# Side chains at the interface of a minibinder and a four helix bundle

The target is a bacterial four helix bundle protein: MPKITAFEELTCWKEARTLVKKIYSATHESPFSKDFGLRDQIQRASVSVMTNISEGFSRYHRKESVRFFDFSQSSAAEVKSLLYVAEDLGYLSNEKAKELREQATSCQRLVLGLIKHFNKQ

The starting design is a minibinder of 75 residues: MSEKEKKRAKELVKLLEKLAVKLAKNGQKEQARQLRDMAKEGKKGNMDFDEVLFYFAYAPIPSDVVKEYLKFMRQ

This is the structural model for those sequences.
Amino acid sequence: MPKITAFEELTCWKEARTLVKKIYSATHESPFSKDFGLRDQIQRASVSVMTNISEGFSRYHRKESVRFFDFSQSSAAEVKSLLYVAEDLGYLSNEKAKELREQATSCQRLVLGLIKHFNKQ
Amino acid sequence: MSEKEKKRAKELVKLLEKLAVKLAKNGQKEQARQLRDMAKEGKKGNMDFDEVLFYFAYAPIPSDVVKEYLKFMRQ
């Protein structure tokens, strides 16, 4: 398996970074941008997907790494749930909400791959 | 392995070979070699779906290649 020395090299981190960019872009548009509560909540959850990967990668002990990776995949699930709220309120088209949920799901799946591997070691 | 898993393993072997060619053309020879090695193990009946997922989550793989793999995983 490859040796990775920086979390910026991790594909799952790069995919989480893409999720964050997409969430911020989507929440910047009116009327979504004016729902400060929902906007802030989904933005924070999306950032947590990314930052928990960084934190888990940086931990010395595998058990601690797994805890942070689990927080990351949980945050991806939160983003997915909040996207249904945004869709139901008409802030996002069905197509856009599906696209964003697919990106969040991709992040979640990749992170679960890390968790499974770290639990075997 | 069930017949369903055997079929999925063969499909994943073919996908890994395809993506390895794409990575090699992009100059990513080490990543291409890794995918070919996993495909070779799959041809022997030793496909480890979890190892493949980990590799795509961990290794520096271009986003378009990762998305092709994830599209397969959704099927």
């Amino acid at each position: 398996m490859p040796k990775i020395t920086a979390f910026e090299e991790l594909t799952c981190w790069k995919e989480a970074r893409t999720l964050v960019k997409k969430i911020y872009s989507a929440t910047h548009e009116s009327p979504f941008s004016k729902d400060f509560g929902l906007r802030d909540q989904i933005q924070r959850a999306s950032v947590s997907v990314m930052t928990n990967i960084s934190e888990g990668f940086s931990r010395y002990h595998r058990k601690e790494s797994v805890r942070f990776f689990d927080f990351s995949q949980s945050s991806a699930a939160e983003v997915k749930s909040l996207l249904y709220v945004a869709e139901d309120l008409g802030y996002l088209s069905n197509e856009k909400a599906k696209e964003l949920r697919e990106q969040a799901t991709s992040c979640q799946r990749l992170v679960l791959g890390l968790i499974k591997h770290f639990n075997k070691q | 392995m069930s017949e369903k898993e055997k079929k999925r393993a063969k499909e994943l072997v073919k996908l890994l070979e395809k993506l390895a060619v794409k990575l090699a053309k992009n100059g990513q020879k080490e990543q291409a070699r890794q995918l070919r090695d996993m495909a070779k193990e799959g041809k022997k009946g030793n496909m480890d779906f979890d190892e493949v997922l980990f590799y795509f989550a961990y290794a520096p793989i271009p986003s378009d290649v990762v998305k092709e793999y994830l599209k397969f995983m959704r099927q």

The site combines the target's N-terminal stretch, from M1 to E15, with a helical face running from E102 to K120. Binder helix 3 lies against target L110, G113, L114 and H117 and reaches M1 and P2. The loop that follows hydrogen-bonds to target T11, and helix 4 continues past target E15, S106 and E102.

All structures and binding effects here come from prediction, and none from measurement. Each variant is compared with the parent, meaning the best design so far, which is initially the starting design.

## Variant 1: L53F

Binder L53, in helix 3, rests on target L110 and G113. If it became a phenylalanine, would binding suffer?

Result: Yes, predicted binding suffers, and the parent stays. F53 still meets target G113 but trades L110 for R109 and L112, while binder A57 loses its backbone hydrogen bond to target T11. The ring probably cannot settle where leucine does, and so disturbs its neighbours.

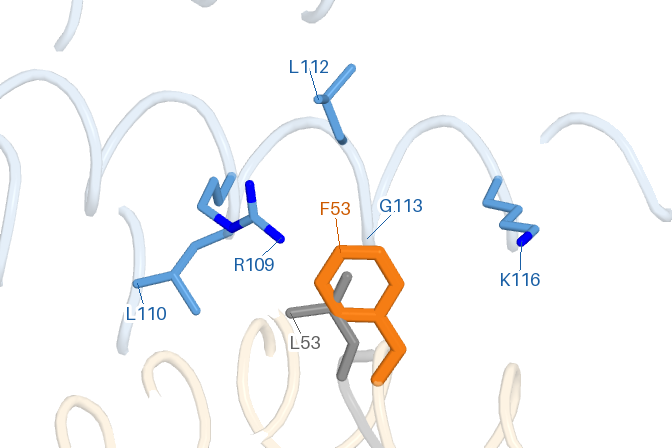
L53F near target R109, L110, L112 and G113, with the old side chain gray, the new one orange and target residues blue. In every panel, a dashed line is a polar contact in that particular model; some don't hold up in repeat predictions, and the text doesn't count them.

## Variant 2: F54Y

Binder F54, also in helix 3, lies against target M1, L114 and H117. Can adding a hydroxyl with F54Y be regarded as beneficial?

Result: No, it is predicted to be inconsequential, and F54 stays. Tyrosine touches the same target residues, which suggests that the shared aromatic ring does the work.

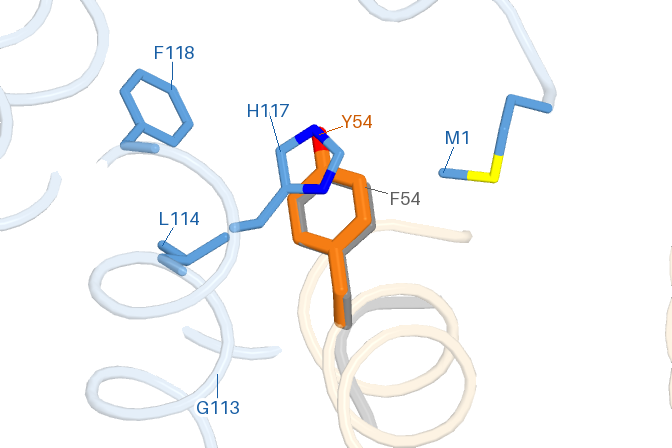
F54Y beside target M1, L114 and H117.

## Variant 3: L53K

L53K puts a charged, flexible lysine where the binder's leucine covers target L110 and G113. Does this do anything to binding?

Result: Yes, it greatly weakens predicted binding and is dropped. K53 only grazes target G113 and leaves L110. A charge is probably costly on this nonpolar patch, especially near the positive target R109.

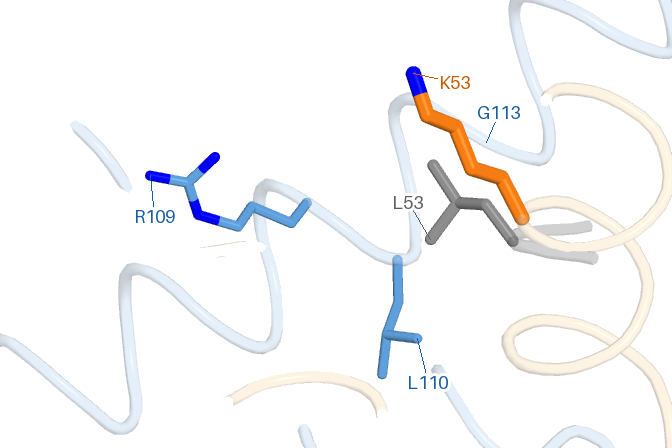
L53K with target R109, L110 and G113.

## Variant 4: F54N

F54N replaces the binder's ring against target M1, L114 and H117 with a small polar amide. Would binding suffer?

Result: Yes, it is predicted to suffer badly, and the parent stands. The binder cannot be placed reliably on the target, so there are no new contacts to interpret. Loss of a broad nonpolar surface is a plausible cause.

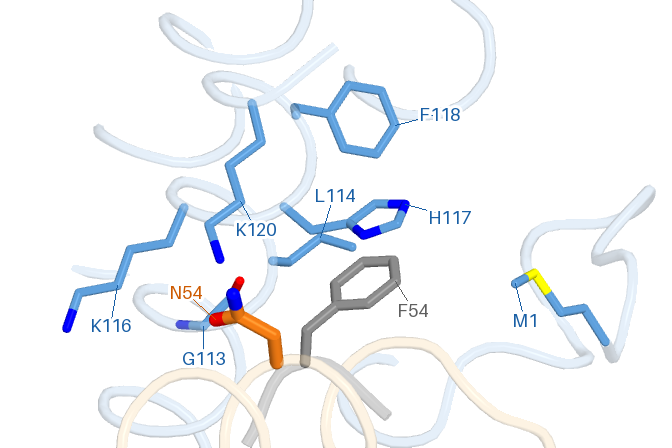
F54N shown with target M1, L114, H117 and F118.

## Variant 5: A57I

Binder A57, in helix 3, sits against target L110 and L114, and its backbone hydrogen-bonds to the backbone of target T11 and C12. Can the larger isoleucine be counted as beneficial?

Result: No, it is computed to be severely detrimental, and A57 stays. No trustworthy bound arrangement emerges. Where backbones approach this closely, a branched side chain probably has no room.

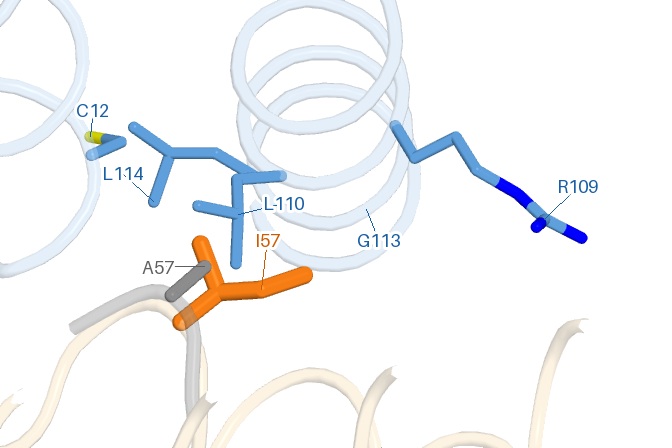
A57I among target C12, L110, G113 and L114.

## Variant 6: A59S

Binder A59, in the loop after helix 3, hydrogen-bonds to target T11 through its backbone. Does serine here do anything at all?

Result: Not really, the prediction is neutral, and the edit is not kept. The bond persists, as one might expect of a backbone contact. Binder E51 gains a hydrogen bond to target H117 without evident benefit.

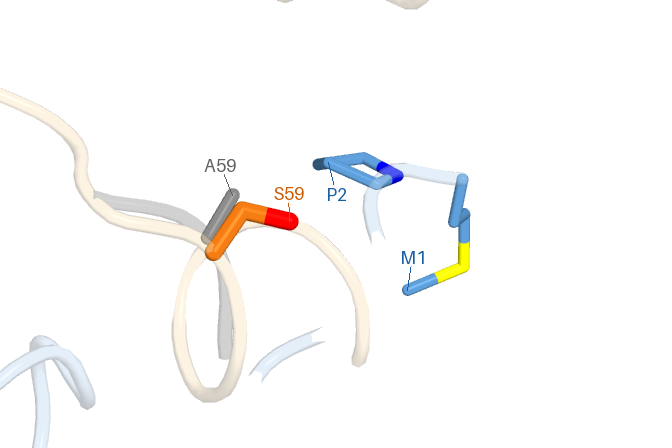
A59S near target M1 and P2.

## Variant 7: I61A

In the same loop, binder I61 also offers its backbone to target T11 for a hydrogen bond. If it were trimmed to alanine, would binding suffer?

Result: No, modelled binding holds steady, and the parent is retained. A61 only brushes target T11, but binder P60 now meets target I4 and the backbone of binder M73 bonds to target R109. These gains may offset losses, including the salt bridge from binder D50 to target K120.

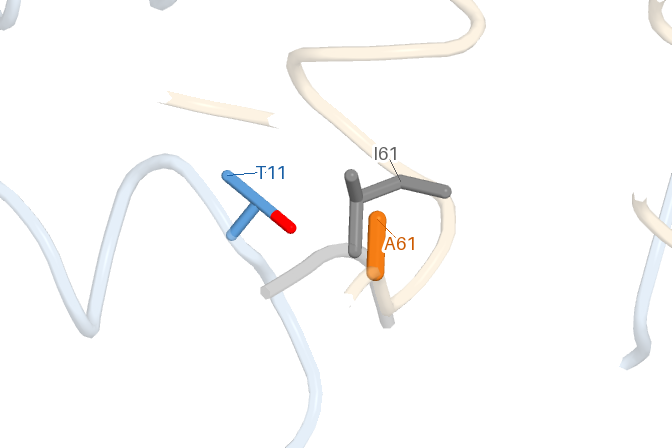
I61A beside target T11.

## Variant 8: E51I

Binder E51, in helix 3, makes only glancing contact with target M1. Can exchanging its charge for a nonpolar isoleucine be regarded as beneficial?

Result: No, the computed effect is negligible, and E51 stays. I51 merely skims target M1 and H117, so it probably buries too little surface to matter.

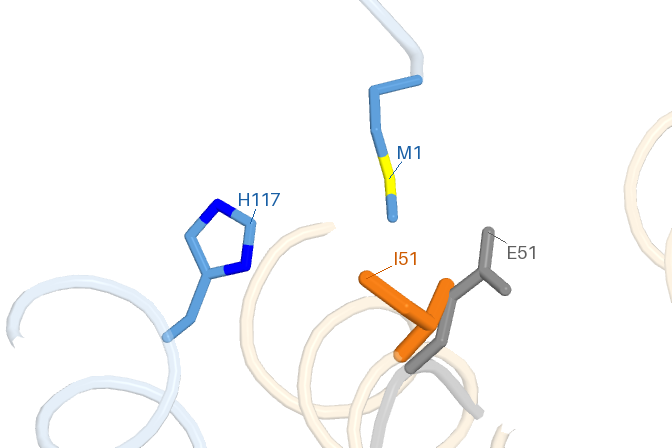
E51I with target M1 and H117.

## Variant 9: Q31I

Binder Q31 lies in helix 2 and has no lasting contact with the target. Does isoleucine there do anything to binding?

Result: Yes, it strengthens predicted binding, and Q31I joins the parent. I31 has no lasting target contact either. Binder P60 gains packing against target I4, while binder S63 loses its hydrogen bond to target E15. These contacts do not clearly explain the gain, which may arise indirectly from packing within the binder.

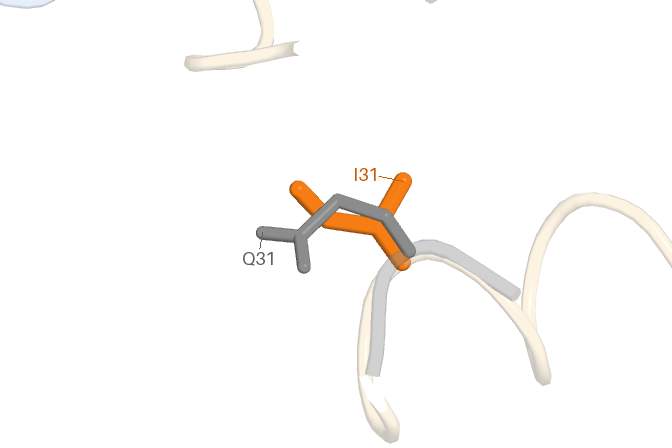
Q31I, with no target residue near enough to be drawn.

## Variant 10: D64S

Binder D64, in helix 4, has no consistent partner on the target. If serine replaced it, would binding suffer?

Result: No, it is expected to hold steady, and the parent keeps D64. S64 likewise finds no partner, so the charge here seems to matter little.

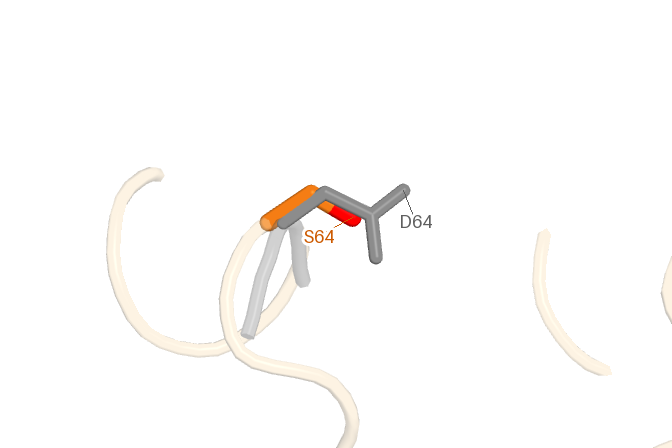
D64S, with no target residue close enough to show.

## Variant 11: F54N

In the parent carrying Q31I, binder F54 still lies against target M1, L114 and H117. Can asparagine be beneficial in this setting?

Result: No, it is again predicted to be highly detrimental and is dropped. N54 keeps target H117 but loses M1 and L114. Binder A57 and I61 lose their backbone bonds to target T11, although binder F56 gains such a bond. The ring appears both to cover nonpolar surface and to hold the nearby backbone in register.

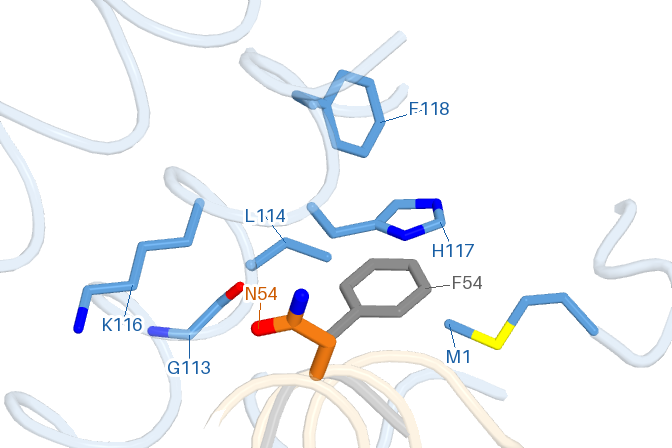
F54N near target M1, L114 and H117.

## Variant 12: Q34D

Binder Q34, in helix 2, makes no sustained contact with the target. Does the shorter, negatively charged aspartate change binding at all?

Result: Yes, computed binding strengthens, and the parent becomes Q31I+Q34D. D34 hydrogen-bonds to the backbone of target M1. Binder E30 and I31 now lie against target P2, which binder Y55 and A59 release. A carboxylate is a good hydrogen-bond acceptor, and it probably helps draw the target's N-terminus toward helix 2.

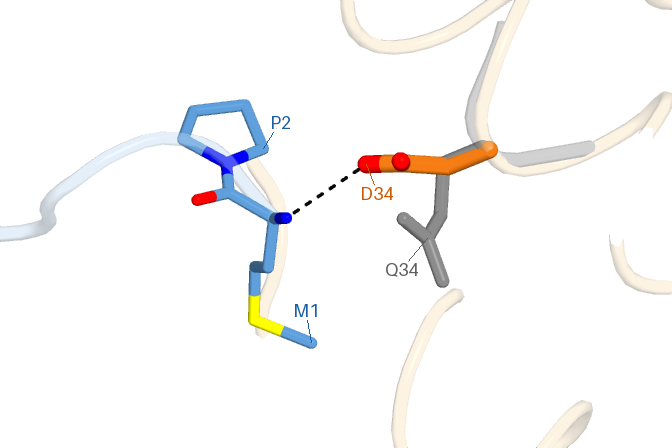
Q34D beside target M1 and P2.

## Variant 13: R74H

In this parent, binder R74 in helix 4 leans on target E102. If it became a histidine, would binding suffer?

Result: No, predicted binding is about level, and R74 stays. H74 instead touches target T105 and hydrogen-bonds to target S106, apparently an even exchange at the rim of the site.

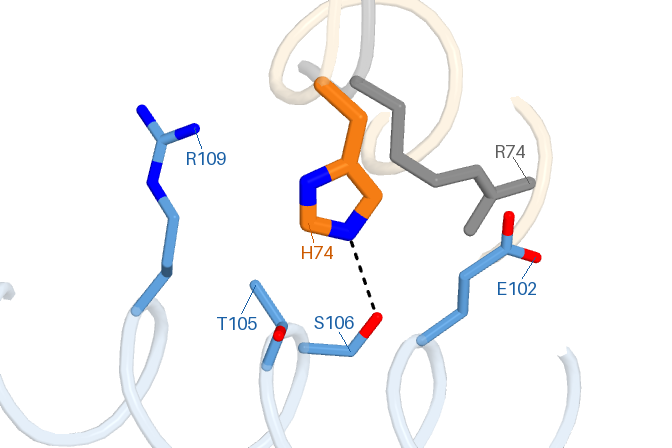
R74H with target E102, T105, S106 and R109.

## Variant 14: V66I

Binder V66, in helix 4, contacts target T11 and E15. Can the extra carbon of isoleucine be regarded as beneficial?

Result: Yes, it is predicted to be beneficial, and the parent becomes Q31I+Q34D+V66I. I66 keeps target T11 and gives up E15, while binder I61 now also presses against T11. The larger side chain may tighten packing around this threonine and shelter its hydrogen bonds.

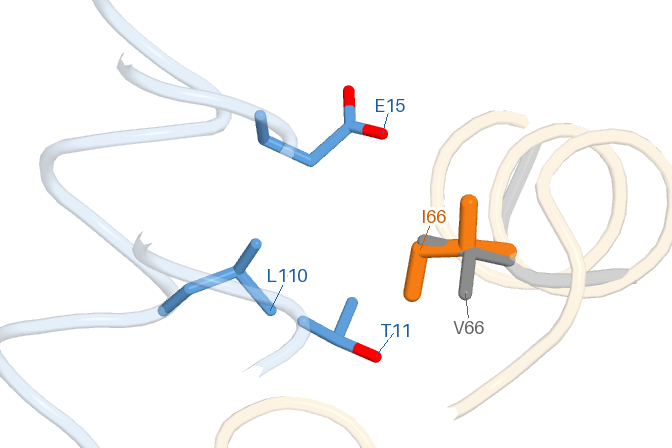
V66I near target T11, E15 and L110.

## Variant 15: D34I

Binder D34 hydrogen-bonds to the backbone of target M1. Does a nonpolar isoleucine in its place do anything to binding?

Result: Yes, it weakens modelled binding, so D34 stays. I34 has no steady hold on the target, and binder E30 and I31 come away from target P2. Isoleucine's side chain cannot hydrogen-bond, which supports the idea that aspartate tethers the target's N-terminus.

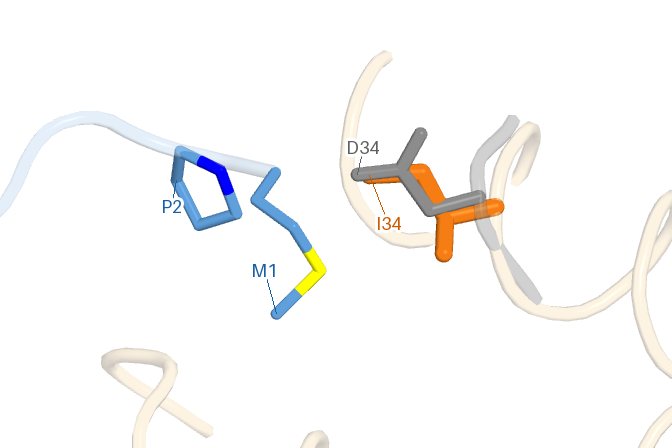
D34I with target M1 and P2.

## Variant 16: L53Y

Binder L53 now rests on target R109, L110 and G113. If tyrosine took its place, would binding suffer?

Result: Yes, predicted binding falls sharply, and the edit is dropped. Y53 scarcely reaches target G113, and binder I61 loses its packing against target T11. As with phenylalanine, a rigid ring seems a poor fit, and the hydroxyl may add a cost of its own.

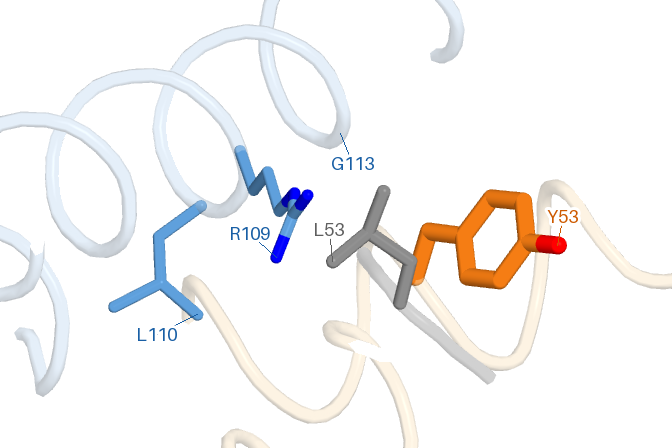
L53Y beside target R109, L110 and G113.

## Variant 17: L53S

L53S places a small polar serine where the binder's leucine meets target R109, L110 and G113. Can this be counted as beneficial?

Result: No, it is computed to be detrimental, though less so than tyrosine, and L53 stays. S53 only brushes target R109 and G113. Serine probably avoids crowding but is too short to cover target L110.

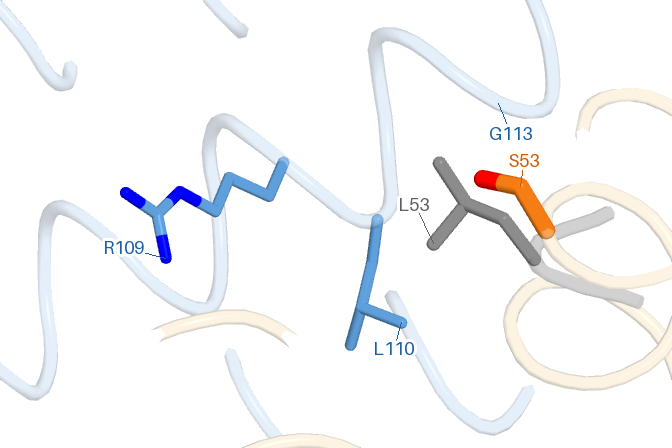
L53S near target R109, L110 and G113.

## Variant 18: Y58R

Binder Y58, at the end of helix 3, nestles among target M1, I4, L10 and F57. Does arginine there do anything to binding?

Result: Yes, it greatly weakens predicted binding, and Y58 stays. R58 still touches target M1, I4 and L10 but loses target F57. The likely cost lies in setting a charge among nonpolar residues while giving up contact between aromatic rings.

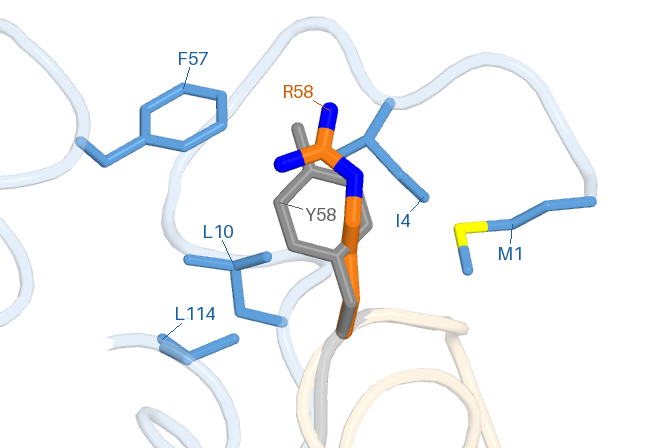
Y58R among target M1, I4, L10 and F57.

## The final design

The best design overall is Q31I+Q34D+V66I. It is predicted to bind far better than the starting design, and its interface is modelled with confidence.

Its sequence is: MSEKEKKRAKELVKLLEKLAVKLAKNGQKEIARDLRDMAKEGKKGNMDFDEVLFYFAYAPIPSDVIKEYLKFMRQ

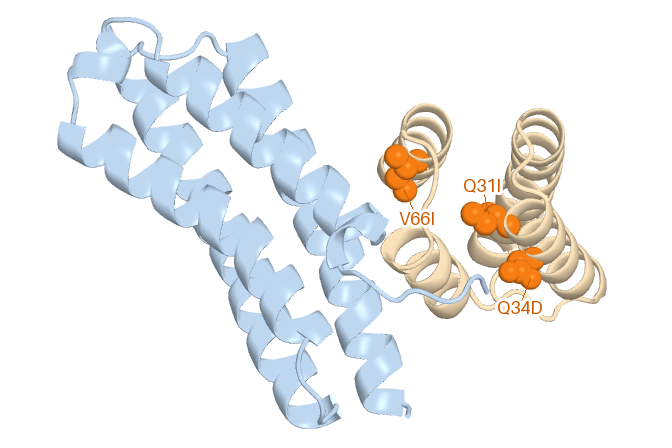
The whole final complex, with the target pale blue, the binder pale orange and the side chains that differ from the start as orange spheres.

## What does this target want from a binder?

The predictions favor a closely fitted nonpolar face on binder helix 3. Position 53 does best with leucine, as every replacement tried loses contact with target L110. Position 54 favors an aromatic ring, phenylalanine or tyrosine, against target M1, L114 and H117. A small alanine suits position 57, where the backbone pairs with target T11 and C12, and tyrosine suits position 58, among target I4, L10 and F57.

Around that core, the predictions favor isoleucine at binder position 31, aspartate at 34 to bond with the backbone of target M1, and isoleucine at 66 against target T11. Binder positions 51, 59, 61, 64 and 74 each tolerate the one replacement tried, without a predicted gain.

The choices to avoid, by these predictions, are a ring, a lysine or a small polar residue at binder position 53, a small amide at 54, branched bulk at 57, a positive charge at 58, and a nonpolar replacement for the aspartate at 34.